Side chain changes in a minibinder against a bacterial HD domain-containing protein

The binder covers a largely polar surface on a bacterial HD domain-containing protein. Several loops and the helices beside them make up this patch, which mixes arginines, aspartates and histidines with a few hydrophobic side chains. All structures and binding outcomes described here come from computational prediction, and none has been measured.

Target sequence: MHDWAAITAAVLDGYVLPARGTHGVVHWARVLENGLRIAEANGADREIVTLFALFHDSRRVNENRDDGHGLRGGELARSLRGELVHLGDDRFELLFEACRFHTDGGVTGDRTLLACWDADRLDLGRVGVTPDPRRLGTKAVRNLLGWAHIRAVEGHEPTEVLATWGIE

Starting sequence of the 69-residue minibinder: GLSIEEKKQLLEKYGVLDELNGINTLRDAGRAQTKIVEKLEAQGISEEERQKVIYAAEDLIFEIIKNMV

Modelled complex:
């Protein structure tokens, strides 16, 4: 069982941007809520979806162009293997791939990768960008796009997720 | 599908290529999307052609912002 509050604390310990900024903890929490709804519909790996939400932007150095930030997020997750991140090799490589390629990954392939990437892209409304349906790869998003987009635009805070992560 | 240059030519044909200038933030990208849609709607072109231009614009904007998201 993953200790989500401990993982979140480890992520935030080296996080250099505002914790509640554009790519911070509220965004991560909405990505998780999006991803869990997709996983309910398509059977994606819920632990990977949760770890992706926490790690995918965990080592950004700015809120705009940030080449390689997905790779750095995956590398943070790797550095925590055995201590805080407990996945077998195949599942870990899937998490690493999800993080590394989240900015431009495709719309076909593994259901867990697609759930992660859709979950993130559904939150683009937080910065005024409407998600392009052609860049969403799961069938579940047809029923979720409007719901997720309104929440992103309005800045919805998932208080139960944040509480689970030890964030007030 | 269209090449990057062909997409740029399509946007230039409808006078919306310049809206891609100065996208330095995700907020800039959102404003550019909205402005392009508004300009195309004002031109009275067919729904089919408008959608084609909008998709070309979205592809070009994605290339600008893909390392921001």
């Amino acid at each position: 069982m993953h200790d989500w509050a401990a993982i979140t604390a480890a992520v935030l310990d080296g996080y250099v941007l505002p914790a509640r900024g554009t790519h911070g903890v509220v965004h991560w929490a909405r990505v998780l809520e999006n991803g869990l709804r997709i996983a309910e519909a398509n059977g994606a790996d819920r632990e990977i979806v949760t770890l992706f939400a926490l790690f995918h932007d965990s080592r950004r150095v700015n809120e705009n162009r940030d080449d390689g930030h997905g790779l750095r997020g995956g590398e943070l997750a790797r550095s925590l293997r055995g201590e805080l991140v407990h996945l077998g090799d195949d599942r870990f490589e899937l998490l690493f791939e999800a993080c590394r390629f989240h900015t431009d990954g495709g719309v076909t392939g593994d259901r867990t990768l697609l759930a992660c990437w859709d979950a993130d892209r559904l939150d683009l409304g937080r910065v005024g960008v409407t998600p392009d349906p052609r860049r969403l790869g799961t069938k579940a998003v047809r029923n979720l796009l409007g719901w997720a987009h309104i929440r992103a635009v309005e800045g919805h805070e998932p208080t139960e997720v944040l509480a689970t992560w030890g964030i007030e | 599908g269209l090449s990057i240059e062909e997409k740029k030519q399509l946007l230039e044909k409808y006078g919306v290529l310049d809206e891609l200038n100065g996208i330095n933030t995700l907020r800039d990208a959102g404003r550019a999307q909205t402005k392009i849609v508004e300009k195309l709607e004002a031109q009275g072109i067919s729904e089919e052609e408008r959608q084609k231009v909008i998709y070309a614009a979205e592809d070009l904007i994605f290339e600008i912002i893909k390392n921001m998201v």

In the starting model, the binder's Thr25 rests against the target's Asn64. From the binder's third helix, Leu26, Arg27 and Gln33 meet the target between Arg126 and Thr130. From its fourth helix, Tyr55, Glu58, Asp59 and Phe62 face a target loop carrying Asp132, Arg134 and Arg135. The binder ends in a short tail of Asn67, Met68 and Val69, which also lies against the target. Each variant is made from the current lead, the best design so far, and compared with it. Mutations always refer to binder residues.

D59E, in the fourth helix, is expected to reduce affinity sharply. Asp59 forms a salt bridge with the target's Arg134 while sitting near the like charge of Asp132. Glutamate keeps the charge but adds a methylene group, which may misplace the carboxylate between these neighbors. The variant has no reliable bound structure, so this is only an inference, and the starting design remains the current lead.

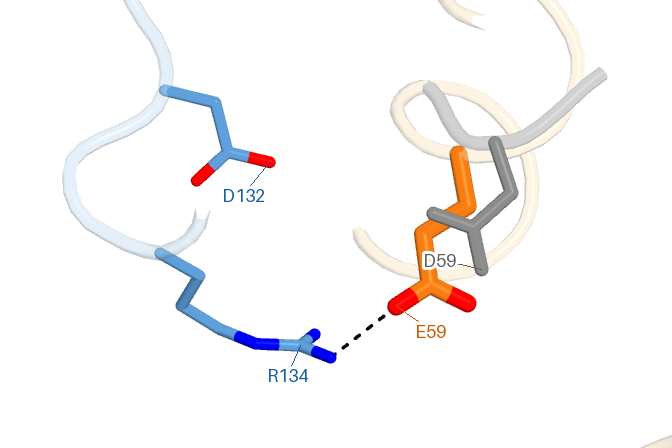
D59E beside the target's Asp132 and Arg134, with the old side chain in gray, the new one in orange and target residues in blue. In every panel, a dashed line is a polar contact in that particular model; the text counts only contacts that most of the models share.

M68Y, in the tail, is expected to weaken binding greatly. Met68 lies against the target's Asn64 and Arg65, and its backbone hydrogen bonds to His23 and Arg60. A rigid aromatic ring may fit poorly where a slender, flexible chain lies, although the tyrosine variant cannot be placed on the target with enough certainty to check.

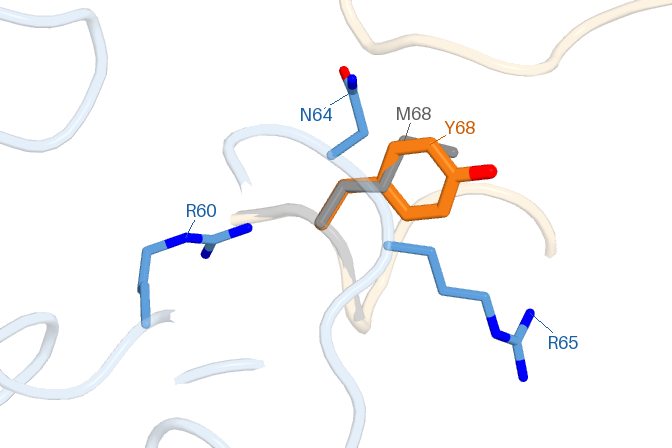
M68Y with the target's Arg60, Asn64 and Arg65.

For M68E, the prediction is a large reduction in affinity. An acid might seem a good partner for the target's Arg60 and Arg65, but no dependable complex emerges to show such a pairing. One plausible reading is that nearby positive charge cannot compensate for the loss of methionine's fit. Met68 stays.

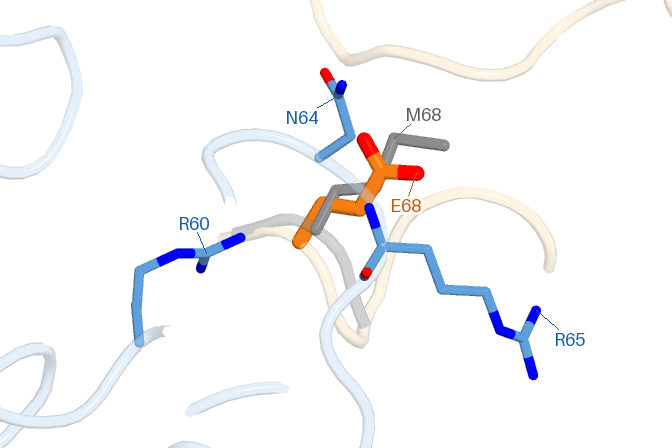
M68E near the target's Arg60, Asn64 and Arg65.

Y55Q, in the fourth helix, is expected to reduce affinity. Tyr55 leans on the target's Arg134 and also hydrogen bonds to it through the binder's backbone. Glutamine could in principle keep a backbone bond, but it lacks the broad ring that suits packing against arginine. The variant's binding mode is uncertain, so that explanation is tentative. Tyr55 is retained.

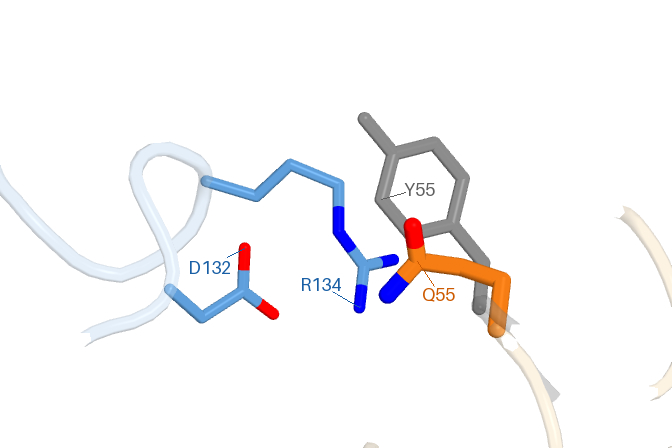
Y55Q alongside the target's Asp132 and Arg134.

N67F, in the tail, is expected to enhance affinity. Asn67 touches the target's Asp67 and hydrogen bonds to it. Phenylalanine gives up those contacts and settles against the target's Arg65, while the bond between the binder's backbone and that of Asp66 persists. Laying a ring against arginine may be worth more here than a polar contact that competes with water. The N67F variant becomes the current lead.

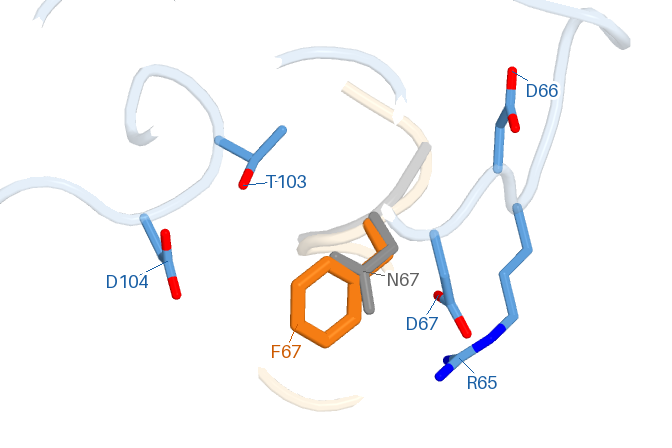
N67F among the target's Arg65, Asp66, Asp67, Thr103 and Asp104.

With D59A, predicted affinity falls steeply. In the current lead, Asp59 forms salt bridges with both Arg134 and Arg135 of the target, and alanine can make neither. The model offers no trustworthy arrangement for this variant, but the outcome suggests that the two attractions outweigh any repulsion from the target's Asp132. Asp59 is kept.

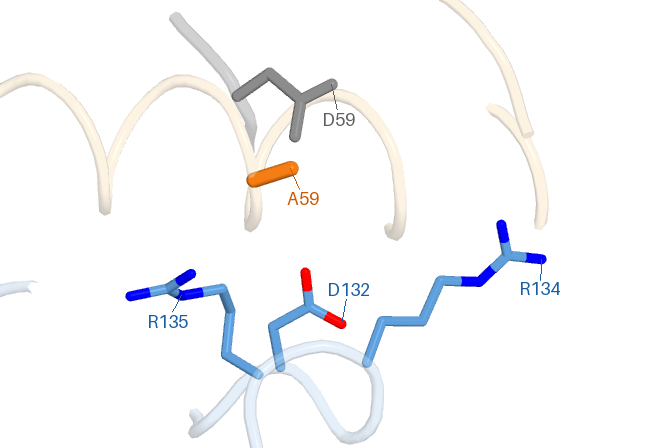
D59A with the target's Asp132, Arg134 and Arg135.

Enhanced affinity is expected from E58W, in the fourth helix. In the current lead, Glu58 presses against the target's Asp132, bringing two negative charges together, and it no longer shows the salt bridge to Arg134 seen in the starting model. Tryptophan keeps the contact with Asp132 using a large, neutral surface. Relief of repulsion and broader packing may both contribute. Elsewhere, the binder's Gln33 gains packing against the target's Thr130. The current lead is now E58W/N67F.

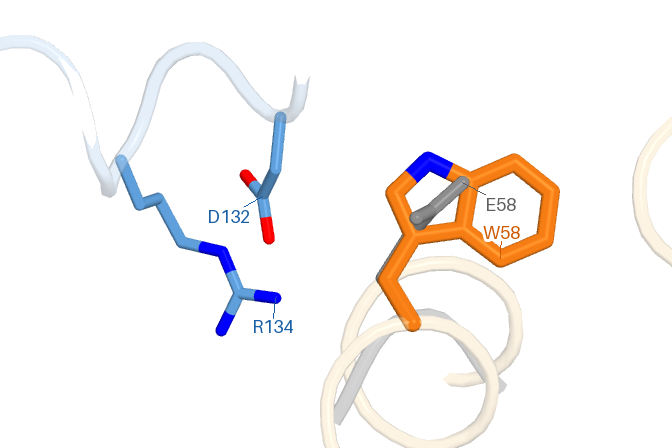
E58W next to the target's Asp132 and Arg134.

F62W, one helical turn farther along, is predicted to raise affinity. Phe62 contacts the target's Asp104 and Arg135, whereas tryptophan contacts Arg121 and Arg135. Its larger, electron-rich ring is a good partner for arginines, which may explain the gain. The binder's tail also adjusts: Phe67 takes over contact with the target's Thr103 from Val69, whose backbone picks up hydrogen bonds to the target's Arg60 and His102. The mutation is carried forward, making E58W/F62W/N67F the current lead.

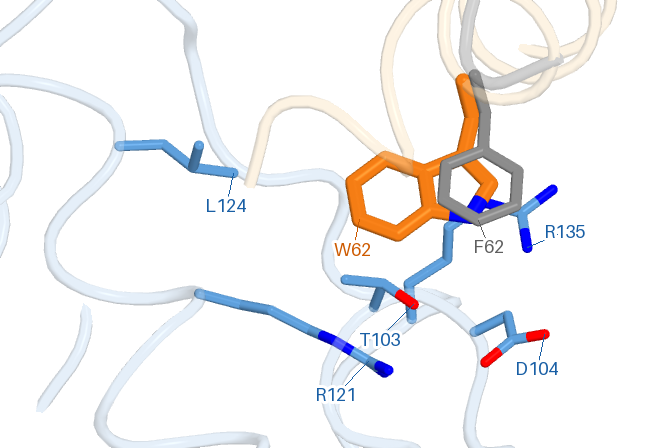
F62W among the target's Thr103, Asp104, Arg121, Leu124 and Arg135.

D59W is expected to lower affinity. Tryptophan rests against the target's Arg135 but forfeits the salt bridges from Asp59 to Arg134 and Arg135. The binder's Glu63 forms a new bridge to Arg135. These replacement contacts appear to compensate only in part for a well-placed aspartate, and the current lead stands.

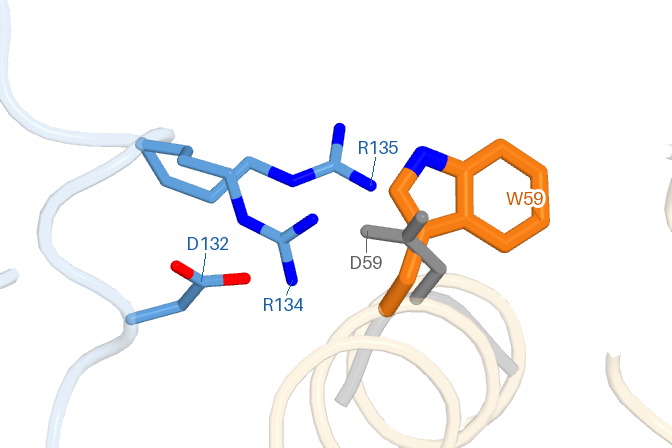
D59W beside the target's Asp132, Arg134 and Arg135.

N24E, in the loop before the third helix, leaves expected affinity essentially unchanged. Asparagine and glutamate both only graze the target's Asn64, so the added charge probably has little to act on. The mutation is not adopted.

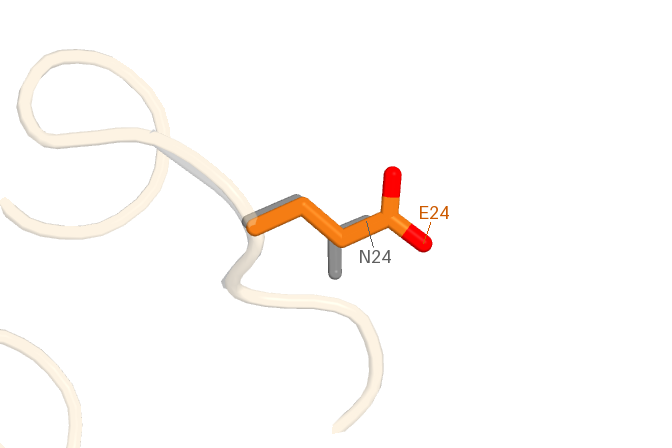
N24E, with no target residue close enough to be drawn.

Little change in affinity is predicted for I4T, in the first helix. Neither isoleucine nor the smaller, more polar threonine makes a lasting contact with the target, which is consistent with a neutral result. The current lead keeps Ile4.

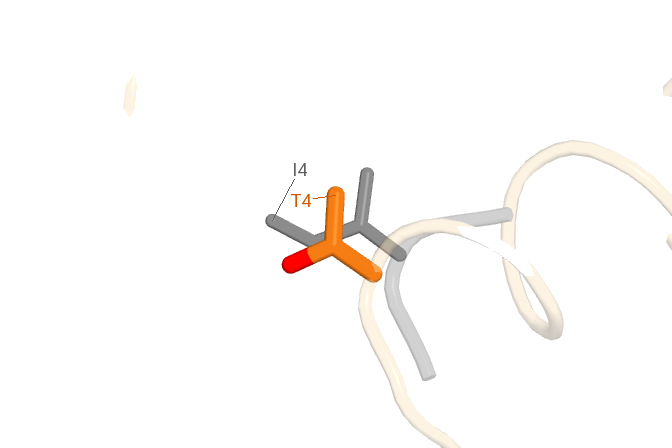
I4T, with no target residue near enough to appear.

Q33N, in the third helix, is expected to reduce affinity substantially. Gln33 fits against the target's Val129 and Thr130 and hydrogen bonds to the backbone of Thr130. Asparagine has the same amide on a chain one carbon shorter, and it maintains no contact with the target. Reach is the likely issue, since a backbone group has little freedom to move toward a shorter partner. Gln33 stays.

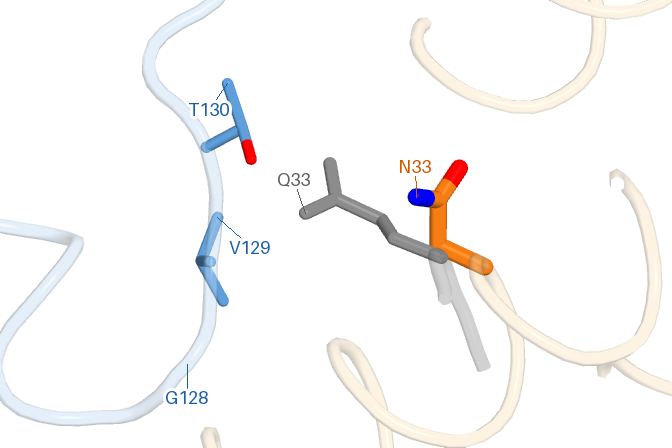
Q33N with the target's Gly128, Val129 and Thr130.

A reduction in affinity is expected with Q33R. Arginine is long enough to preserve the hydrogen bond to the backbone of the target's Thr130, but it loses glutamine's packing against Val129 and Thr130. The penalty is milder than for asparagine, which suggests that the bond and the close fit each contribute. Glutamine supplies both and remains in the current lead.

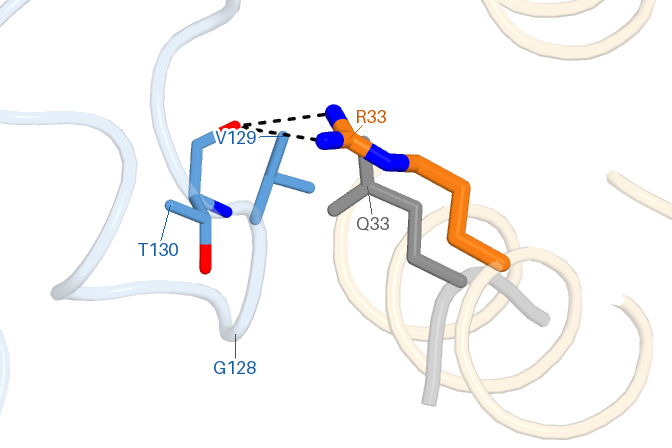
Q33R near the target's Gly128, Val129 and Thr130.

M68L brings a large drop in predicted affinity. Leucine still lies against the target's Asn64 and Arg65, but the backbone hydrogen bonds to His23 and Arg60 disappear. The effects spread through the binder: Phe67 loses its backbone bond to the target's Asp66, Val69 replaces Phe67 against the target's Thr103, and Trp62 parts from the target's Arg121. Together with the tyrosine and glutamate results, this suggests that methionine's unbranched, nonpolar chain helps seat the whole tail. Even a normally conservative exchange can disturb such a position, and Met68 is kept.

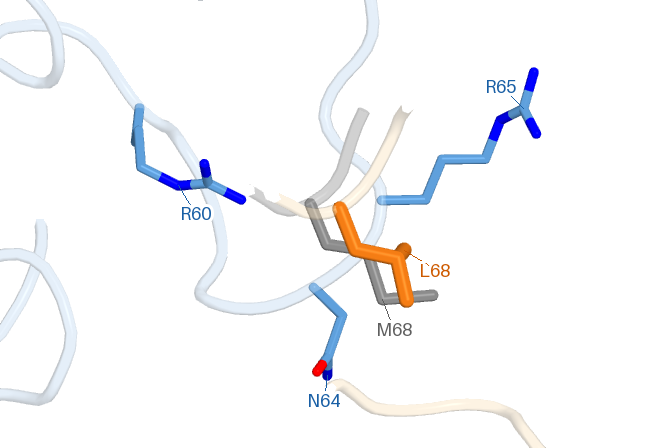
M68L alongside the target's Arg60, Asn64 and Arg65.

W62Q is expected to reduce affinity severely. Glutamine still touches the target's Arg135 and adds a hydrogen bond to it, but the contact with Arg121 is gone. The binder also loses the salt bridge from Asp59 to Arg135 and the backbone bond from Val69 to Arg60, while its Phe67 trades contact with the target's Thr103 for Asp67. A new hydrogen bond seems a poor substitute for a ring that spans two arginines and may steady the surrounding contacts. Trp62 is retained.

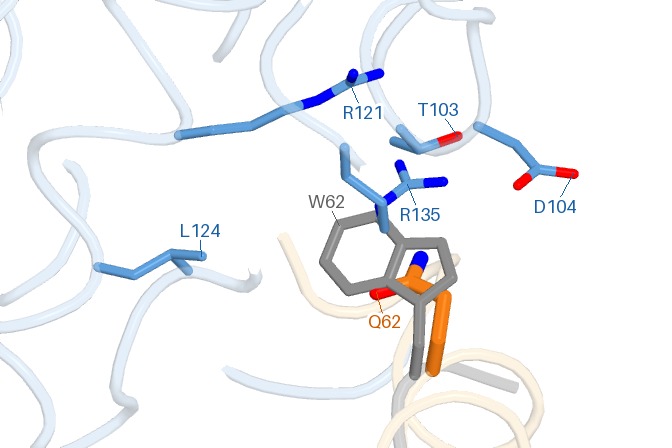
W62Q among the target's Thr103, Asp104, Arg121, Leu124 and Arg135.

W58E, which restores the starting residue, is predicted to reduce affinity. Glutamate forms a salt bridge with the target's Arg134 but again puts a negative charge against Asp132. Tryptophan is favored even over a glutamate that has this bridge, so a charged residue is best judged against all its neighbors. The current lead keeps Trp58.

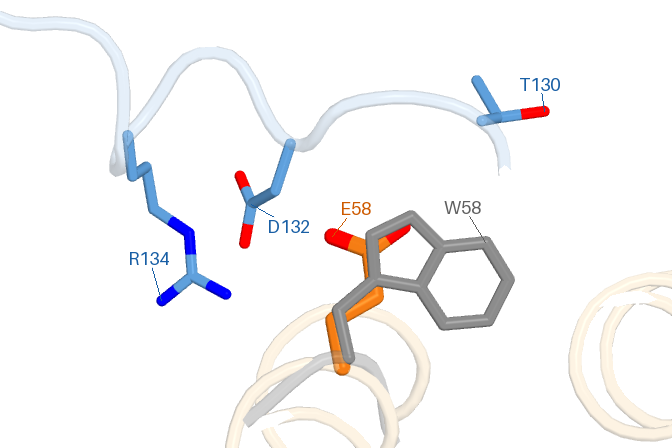
W58E with the target's Thr130, Asp132 and Arg134.

The best design overall is E58W/F62W/N67F. It is expected to have much higher affinity than the starting design, and its interface is modelled with confidence.

Final sequence: GLSIEEKKQLLEKYGVLDELNGINTLRDAGRAQTKIVEKLEAQGISEEERQKVIYAAWDLIWEIIKFMV

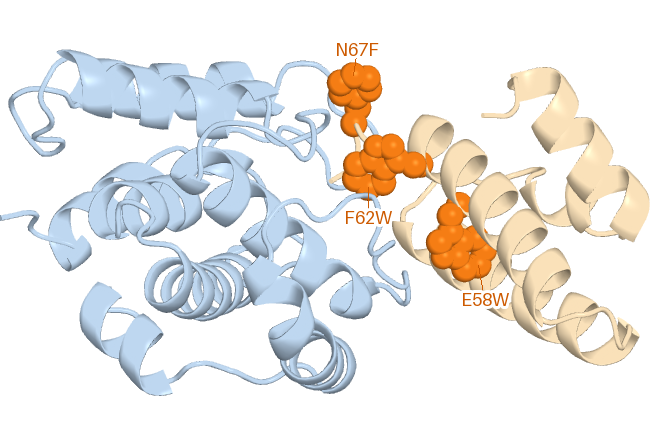
The whole final complex, with the target in pale blue, the binder in pale orange and the side chains changed by E58W/F62W/N67F as orange spheres.

Although this target surface is highly charged, the predictions favor aromatic side chains at several binder positions: Tyr55 against the target's Arg134, Trp58 against Asp132, Trp62 against Arg121 and Arg135, and Phe67 against Arg65, Thr103 and Asp104. They favor polar residues where length and placement match, with the binder's Asp59 bridging Arg134 and Arg135 and its Gln33 reaching the backbone of Thr130. In the tail they favor methionine at position 68, along with the backbone hydrogen bonds made by positions 67 to 69. The binder's Thr25, Leu26, Arg27 and Val69 also contact the target, but their side chain preferences are untested, while the mutations tried at positions 4 and 24 make little difference.

The predictions argue against trading the rings at 55 and 62 for glutamine, placing an acid at 58, lengthening or removing the acid at 59, and replacing Gln33 with the shorter asparagine or the longer arginine. They also disfavor the branched, aromatic and acidic replacements tried for Met68. At positions 33, 59 and 68, even a close chemical relative is expected to cost a great deal of affinity, so side chain length and shape deserve as much attention as chemical class.